Researcher: How can a small helical binder cover a greasy patch and still satisfy the charged and polar groups around it? The target is a nicotinamide N-methyltransferase from leotiomyceta.

Target sequence: MDQGKTMFELGAGAGLPSLVCAIKGAKTVVVTDYPDLDLIANLRYNATAWEELIRASSPFPCSLRVEGYLWGADPANVLSHLESPEEGFDVLILADVIYNHPQHHNLIASVQKTLKKSRDAAAFVVFTPYQPWLLDKIAAFFPKAESSGFQVTKLFEKVLDKLLFEEDPGDETLRRTVFGYELRWKQEELES

Starting 63-residue minibinder: MTFEEAKKEILEIFKKLGIEEAGEKLFKKADKKVLDNIYNSYVDEGKYKFAMFIELLEKRFKR

Predicted complex (target, then binder):
């Protein structure tokens, strides 16, 4: 099944989720991280190495692009990779980024600036509370998103068999629990 | 966690997604710098991020 969707990953790290999306039929994937020159050069190096895999996956291979992007900033360089930059992306990926609770307002601003105003567009937020004592601060992302024009839906909560960091302090079950949420534009935002 | 353990875990995920061949090519053809980047990201921060994204794909988009 050809996905044909446009996707934007914020805070990508090595960009494995974006590679998977590109192989599985996304039309365009823009992979971003903090706009440090060494980080972005490293991401570009990875993306270049992946081009052969992506090309072999489909006769109409995904366009995989790398950009530096500071959360909350003007996303023109990210949007420029779309055929219709004014529309925004079909899918946003916010994987393991909301632990940085002082940046929640900037992350939400980025979603507002880049998520296509369509019933079919969504931002996906996935995280593990590595510091379980901060869970309330981390989870405050979601009421802030609701106040900013989004409907928030919890998709899943899954306890994994092993801890990511076995020696870290705090509630062991939470540190191995993965949460998944979806943000969509509220209906009233789509009617403007 | 060793590099070989992380590689096995990543390849099993690719297998579940139906893209095992792409995963095998990734590990066979990527140079040390790319492999180190994948390993460090997976071990340090990305293990749950990647597993979580897989759950999202399975539940939301169908494979």
């Amino acid at each position: 099944m050809d996905q044909g969707k446009t996707m934007f990953e914020l805070g990508a790290g090595a960009g494995l989720p974006s590679l998977v999306c590109a192989i599985k039929g996304a039309k365009t994937v823009v992979v971003t991280d903090y706009p440090d020159l060494d980080l972005i050069a490293n991401l570009r190096y990875n993306a270049t190495a992946w081009e052969e895999l992506i090309r072999a996956s489909s006769p109409f291979p995904c366009s995989l692009r790398v950009e530096g992007y500071l959360w909350g900033a003007d996303p023109a360089n990210v949007l420029s990779h779309l055929e219709s930059p004014e529309e925004g992306f079909d899918v946003l990926i916010l994987a393991d980024v909301i632990y940085n609770h002082p940046q929640h307002h900037n992350l939400i601003a980025s979603v507002q600036k880049t998520l296509k105003k369509s019933r079919d567009a969504a931002a996906f937020v996935v995280f593990t509370p590595y510091q379980p004592w901060l869970l309330d601060k981390i989870a405050a992302f979601f009421p802030k998103a609701e106040s900013s024009g989004f409907q928030v839906t919890k998709l899943f909560e899954k306890v994994l068999d092993k801890l990511l960091f076995e020696e870290d302090p705090g509630d062991e079950t939470l540190r191995r629990t993965v949460f998944g949420y979806e943000l969509r534009w509220k209906q009233e935002e789509l009617e403007s | 966690m060793t590099f070989e353990e992380a590689k096995k875990e990543i390849l099993e995920i690719f297998k579940k997604l139906g893209i095992e061949e792409a995963g095998e090519k990734l590990f066979k053809k990527a140079d040390k710098k790319v492999l180190d980047n994948i390993y460090n990201s997976y071990v340090d921060e990305g293990k749950y991020k990647f597993a979580m994204f897989i759950e999202l794909l399975e539940k939301r988009f169908k494979r």

Modeller: The binder's fourth helix lies against the target's hydrophobic helix and strand residues, while its other helices meet the rim. All structures and binding effects here are computed, not measured. Each mutant is compared with the parent, the best design so far.

Researcher: Take the binder mutations F to Y at position 14, L to F at 17 and E to P at 45.

Modeller: These are expected to hurt badly, and no reliable pose emerges. In the parent's first helix, F14 and L17 meet target V20 and K24. Larger residues may crowd them, or proline may disrupt the third helix.

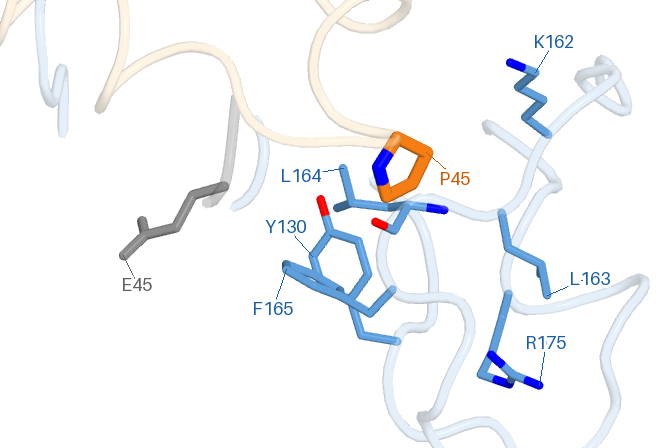
E to P at position 45, overlaid on the parent's pose near target Y130, L164 and F165, with old side chain gray, new orange and target residues blue. In every panel, a dashed line is a polar contact in that particular model; a bond that most other predictions lack is treated as absent in the text.

Researcher: What about V to I at position 43, K to R at 49 and M to F at 52?

Modeller: Little change is expected, so the parent stays. In the fourth helix, R49 trades hydrogen bonds to the target's G11 and A12 backbone for bonds to T128 and Y130. F52 leaves target V126 and V178 for F156, K158 and L160. The pose shifts, and gains may offset losses.

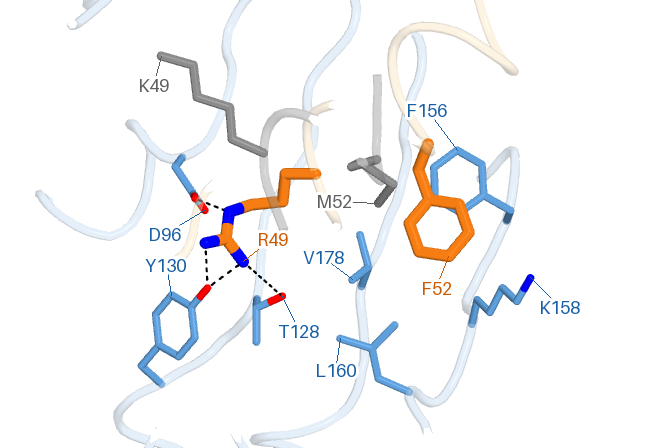
K to R at position 49 and M to F at 52, near target T128, Y130 and F156.

Researcher: And E to L at position 45, R to E at 60 and R to E at 63?

Modeller: The predicted effect is about neutral, and none is kept. L45 reaches target P17, and E60 turns a likely repulsion from target R184 into a salt bridge. However, the bridge to target E182 goes, and the shifted pose loses other packing.

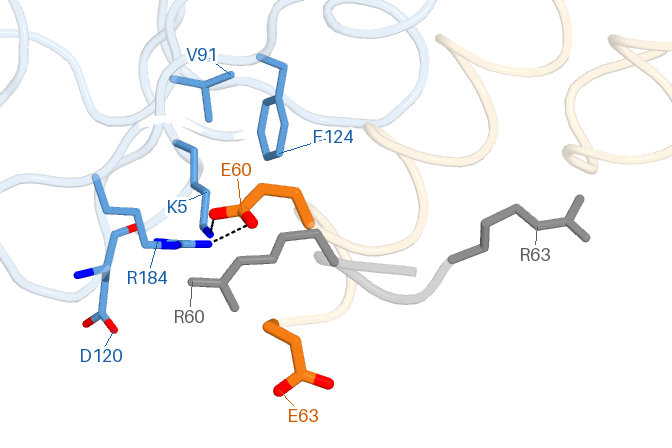
R to E at positions 60 and 63 near target K5 and R184, with the old binder overlaid on the new pose.

Researcher: How about K to A at position 29, F to Q at 53 and L to N at 56?

Modeller: That is expected to hurt severely, with no dependable pose. Binder F53 and L56 normally cover target P17, V20, C21, I93 and F124, a surface that probably suits amides poorly. Alanine also cannot make K29's salt bridge to target E52.

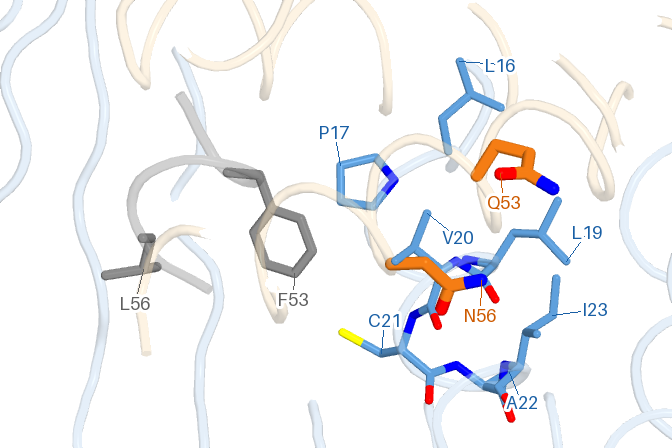
F to Q at position 53 and L to N at 56, overlaid on the parent's pose near target P17, V20 and C21.

Researcher: Consider K to Q at position 25, K to R at 47 and F to L at 53.

Modeller: This set is expected to help, and it becomes the parent. Binder L53 keeps target P17 and I93 but releases V20 and C21, while Q25 and R47 only graze the target. The pose shifts, and binder K49 pairs with target D96. A smaller hydrophobe may seat the helix better, though no mutation is isolated.

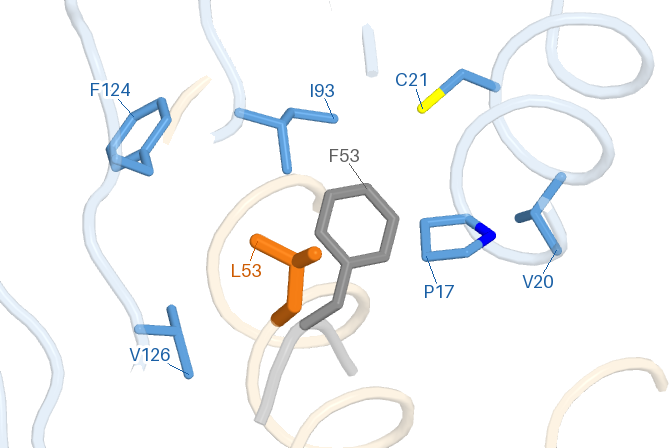
F to L at position 53, among target P17, V20, C21 and I93.

Researcher: What follows from L to M at position 26, L to K at 57 and R to P at 63?

Modeller: They are expected to hurt. M26, in the second helix, loses target L19. K57 gives up leucine's packing on target M1, M7 and F124 and brings a positive charge near target K24, a plausible penalty.

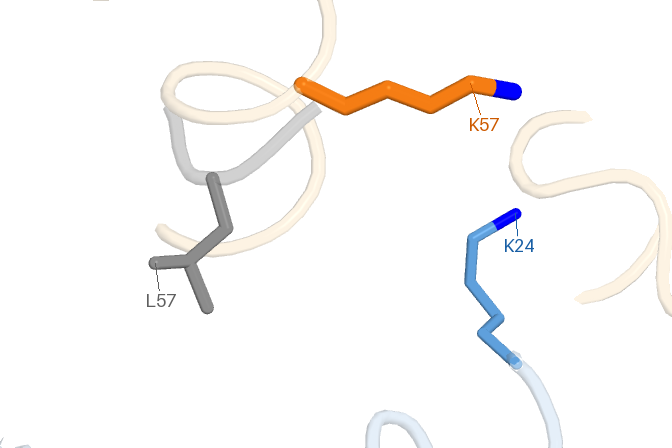
L to K at position 57 beside target K24, with the old binder overlaid on the new pose.

Researcher: And A to Y at position 22, K to P at 49 and F to E at 61?

Modeller: This combination is expected to hurt too. Y22 reaches nothing new. P49 loses lysine's polar bonds to target D96, T128 and Y130, and E61 abandons target V91 and F124. Either loss could be responsible.

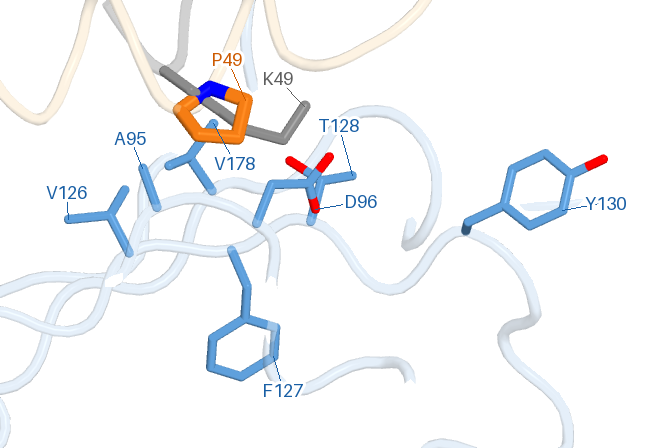
K to P at position 49, near target D96, T128 and Y130.

Researcher: Try D to L at position 31, V to T at 34 and L to I at 56.

Modeller: Expect these to hurt greatly, as no credible pose is found. Leucine cannot make loop residue D31's hydrogen bond to target Y45, and threonine adds polarity where V34 meets that ring. Isoleucine's branching may also fit poorly against target F124 and L155.

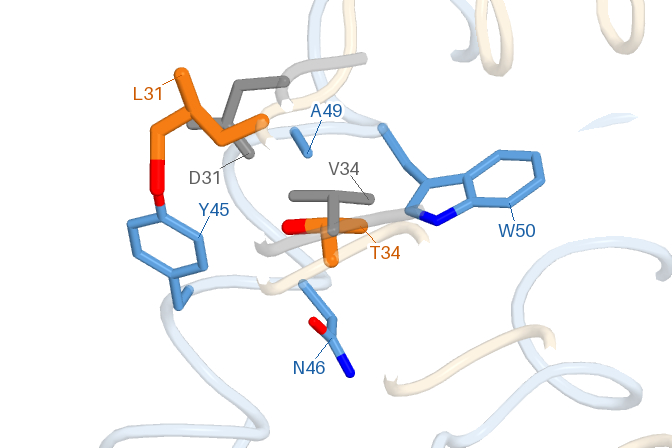
D to L at position 31 and V to T at 34, near target Y45 and W50.

Researcher: What does K to T at position 49 do alone?

Modeller: It is expected to help and is carried forward. Threonine gives up the salt bridge and the bond to target Y130, but hydrogen-bonds to target D96 and T128 while touching A95 and V126. A short hydroxyl side chain may satisfy this pocket without the cost of confining a long, charged one.

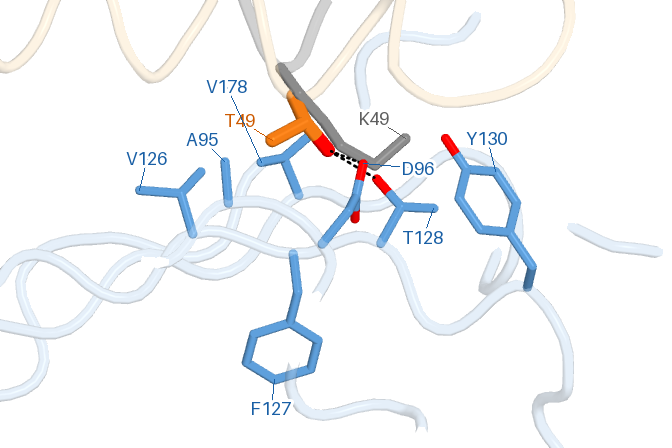
K to T at position 49, beside target A95, D96 and T128.

Researcher: How about F to L at position 50, L to I at 53 and L to I at 57?

Modeller: Although conservative, they are expected to hurt. L50 keeps target P17 but loses L16 and V20, and I57 slips off target M7 and F124. I53 retains its partners, so thinner packing at the other two sites is the likelier cause.

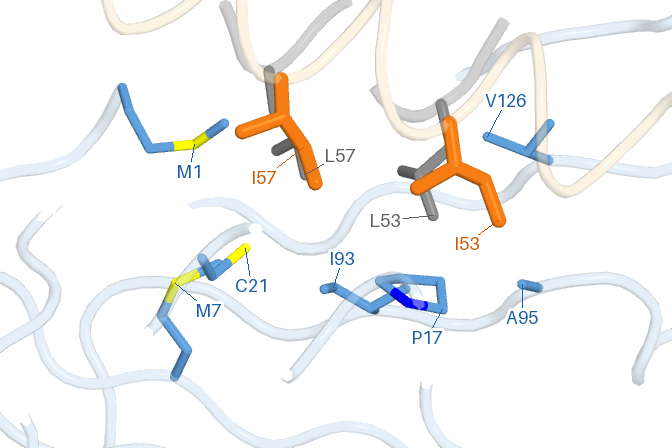
L to I at positions 53 and 57, near target M7, P17 and I93.

Researcher: And K to R at position 33?

Modeller: No real difference is expected, so lysine stays. This third-helix arginine still rests on target Y45 and adds a hydrogen bond to N42, without an evident benefit.

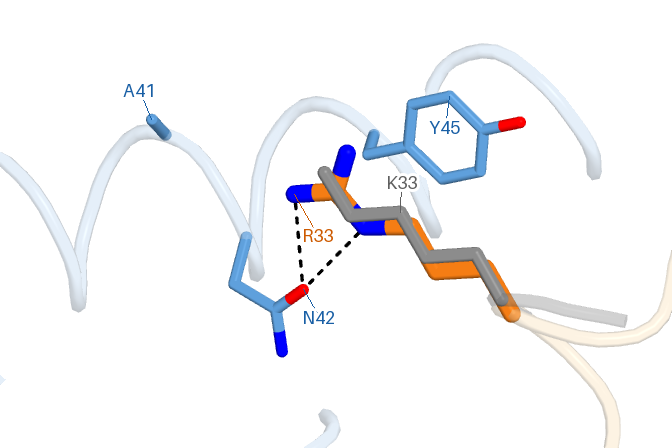
K to R at position 33, beside target N42 and Y45.

Researcher: What of Y to T at position 48 and L to M at both 56 and 57?

Modeller: Together they are expected to hurt. The methionines touch more of the target, but T48 loses target R176, and binder L26 and I38 lose target W50. Extra contacts from flexible side chains may not repay those losses.

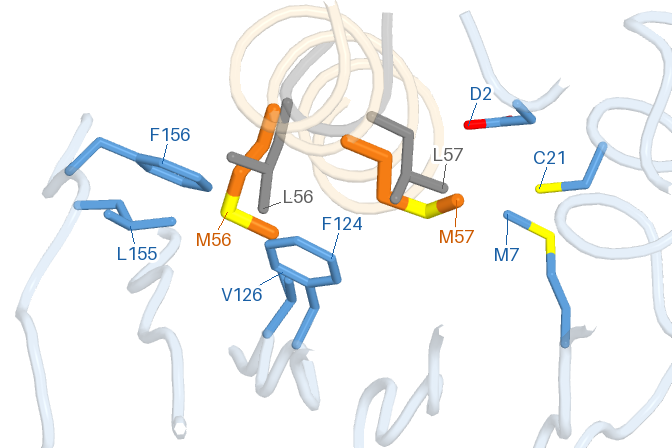
L to M at positions 56 and 57, near target M7, F124 and F156.

Researcher: Take A to Q at position 30, E to D at 58 and R to E at 60.

Modeller: These are expected to help, giving a new parent. Loop residue Q30 hydrogen-bonds to target A49's backbone and touches W50. D58 preserves the salt bridge to target K24, and E60 removes a positive charge near target R184. E60 also appears in an earlier neutral mutant, so its share is uncertain.

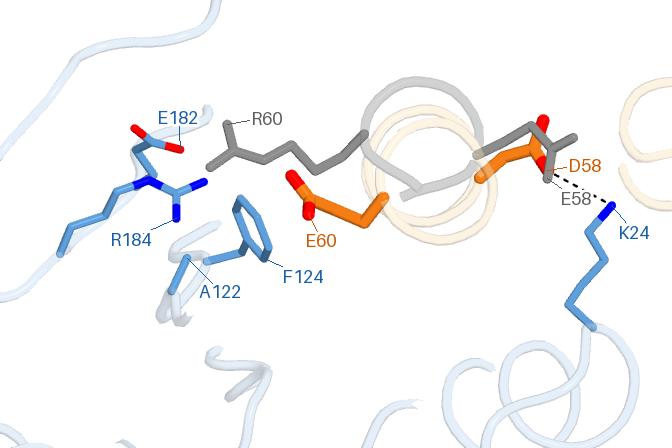
E to D at position 58 and R to E at 60, near target K24, F124 and R184.

Researcher: And Q to L at position 25, K to R at 33 and A to N at 51?

Modeller: The trio is expected to help and is kept. Binder L25 settles against target L53, which glutamine only brushes, and N51 reaches target L163. R33 again bonds to target N42. Since it is neutral alone, the new packing probably matters more.

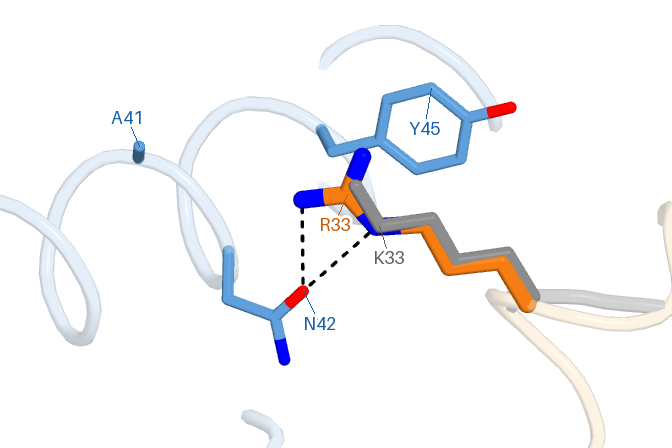
K to R at position 33, with target A41, N42 and Y45.

Researcher: What about D to N at position 58?

Modeller: Losing that charge is expected to hurt. Asparagine is similar in size but cannot form the salt bridge and scarcely reaches target K24, suggesting that the charge pair matters.

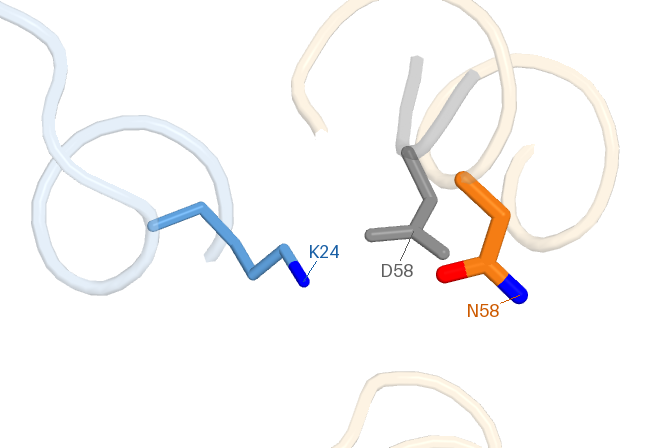
D to N at position 58, beside target K24.

Researcher: And F to G at position 14, L to V at 26 and M to N at 52?

Modeller: They are expected to hurt substantially. G14 loses target V20 and may loosen its helix, while V26 loses target L19. N52 hydrogen-bonds to target K158 but leaves L160. Lost hydrophobic cover is the likely common thread.

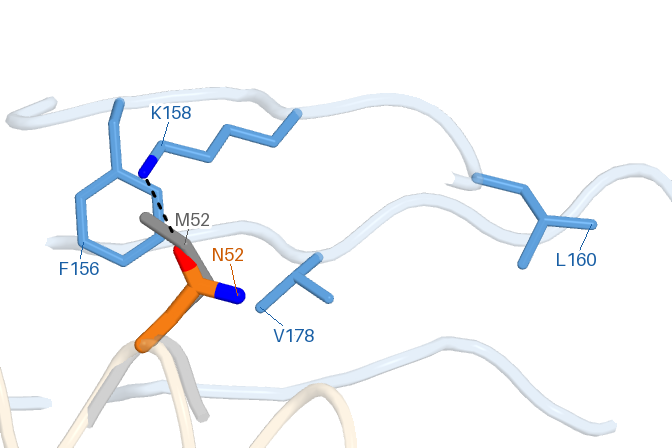
M to N at position 52, among target F156, K158, L160 and V178.

Researcher: Which design is best overall?

Modeller: The parent that gains L25, R33 and N51. It has a confidently modelled interface and is predicted to bind far better than the start.

Its sequence is: MTFEEAKKEILEIFKKLGIEEAGELLFKKQDKRVLDNIYNSYVDEGRYTFNMLIELLDKEFKR

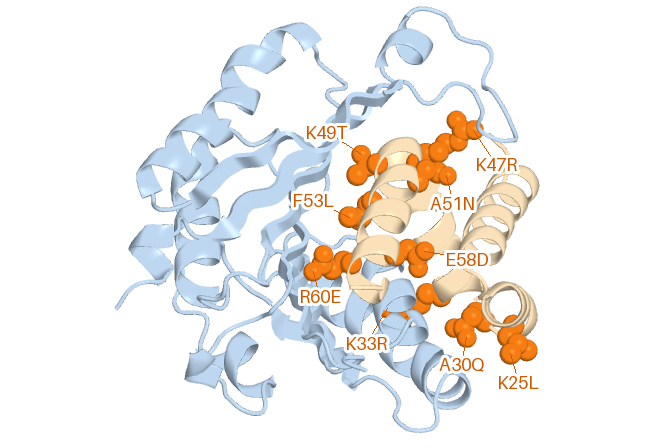
The final complex, with target pale blue, binder pale orange and side chains that differ from the start as orange spheres.

Researcher: What does this target want from a binder?

Modeller: The predictions favor a hydrophobic fourth helix, with F50, M52 and leucines at 53, 56 and 57 covering target P17, V20, I93, F124 and F156. Binder F14, L25 and L26 extend that cover. The clearest single preferences are threonine over lysine at position 49, facing target D96 and T128, and an acid at 58, facing target K24. At the rim, the favored design holds target A49 and Y45 with Q30 and D31.

Mutants that shrink the hydrophobic anchors or make them polar generally fare worse, with leucine at 53 a notable exception. Those lessons come from grouped mutations, as does the caution against proline at 45 or 49 and positive charge at 57.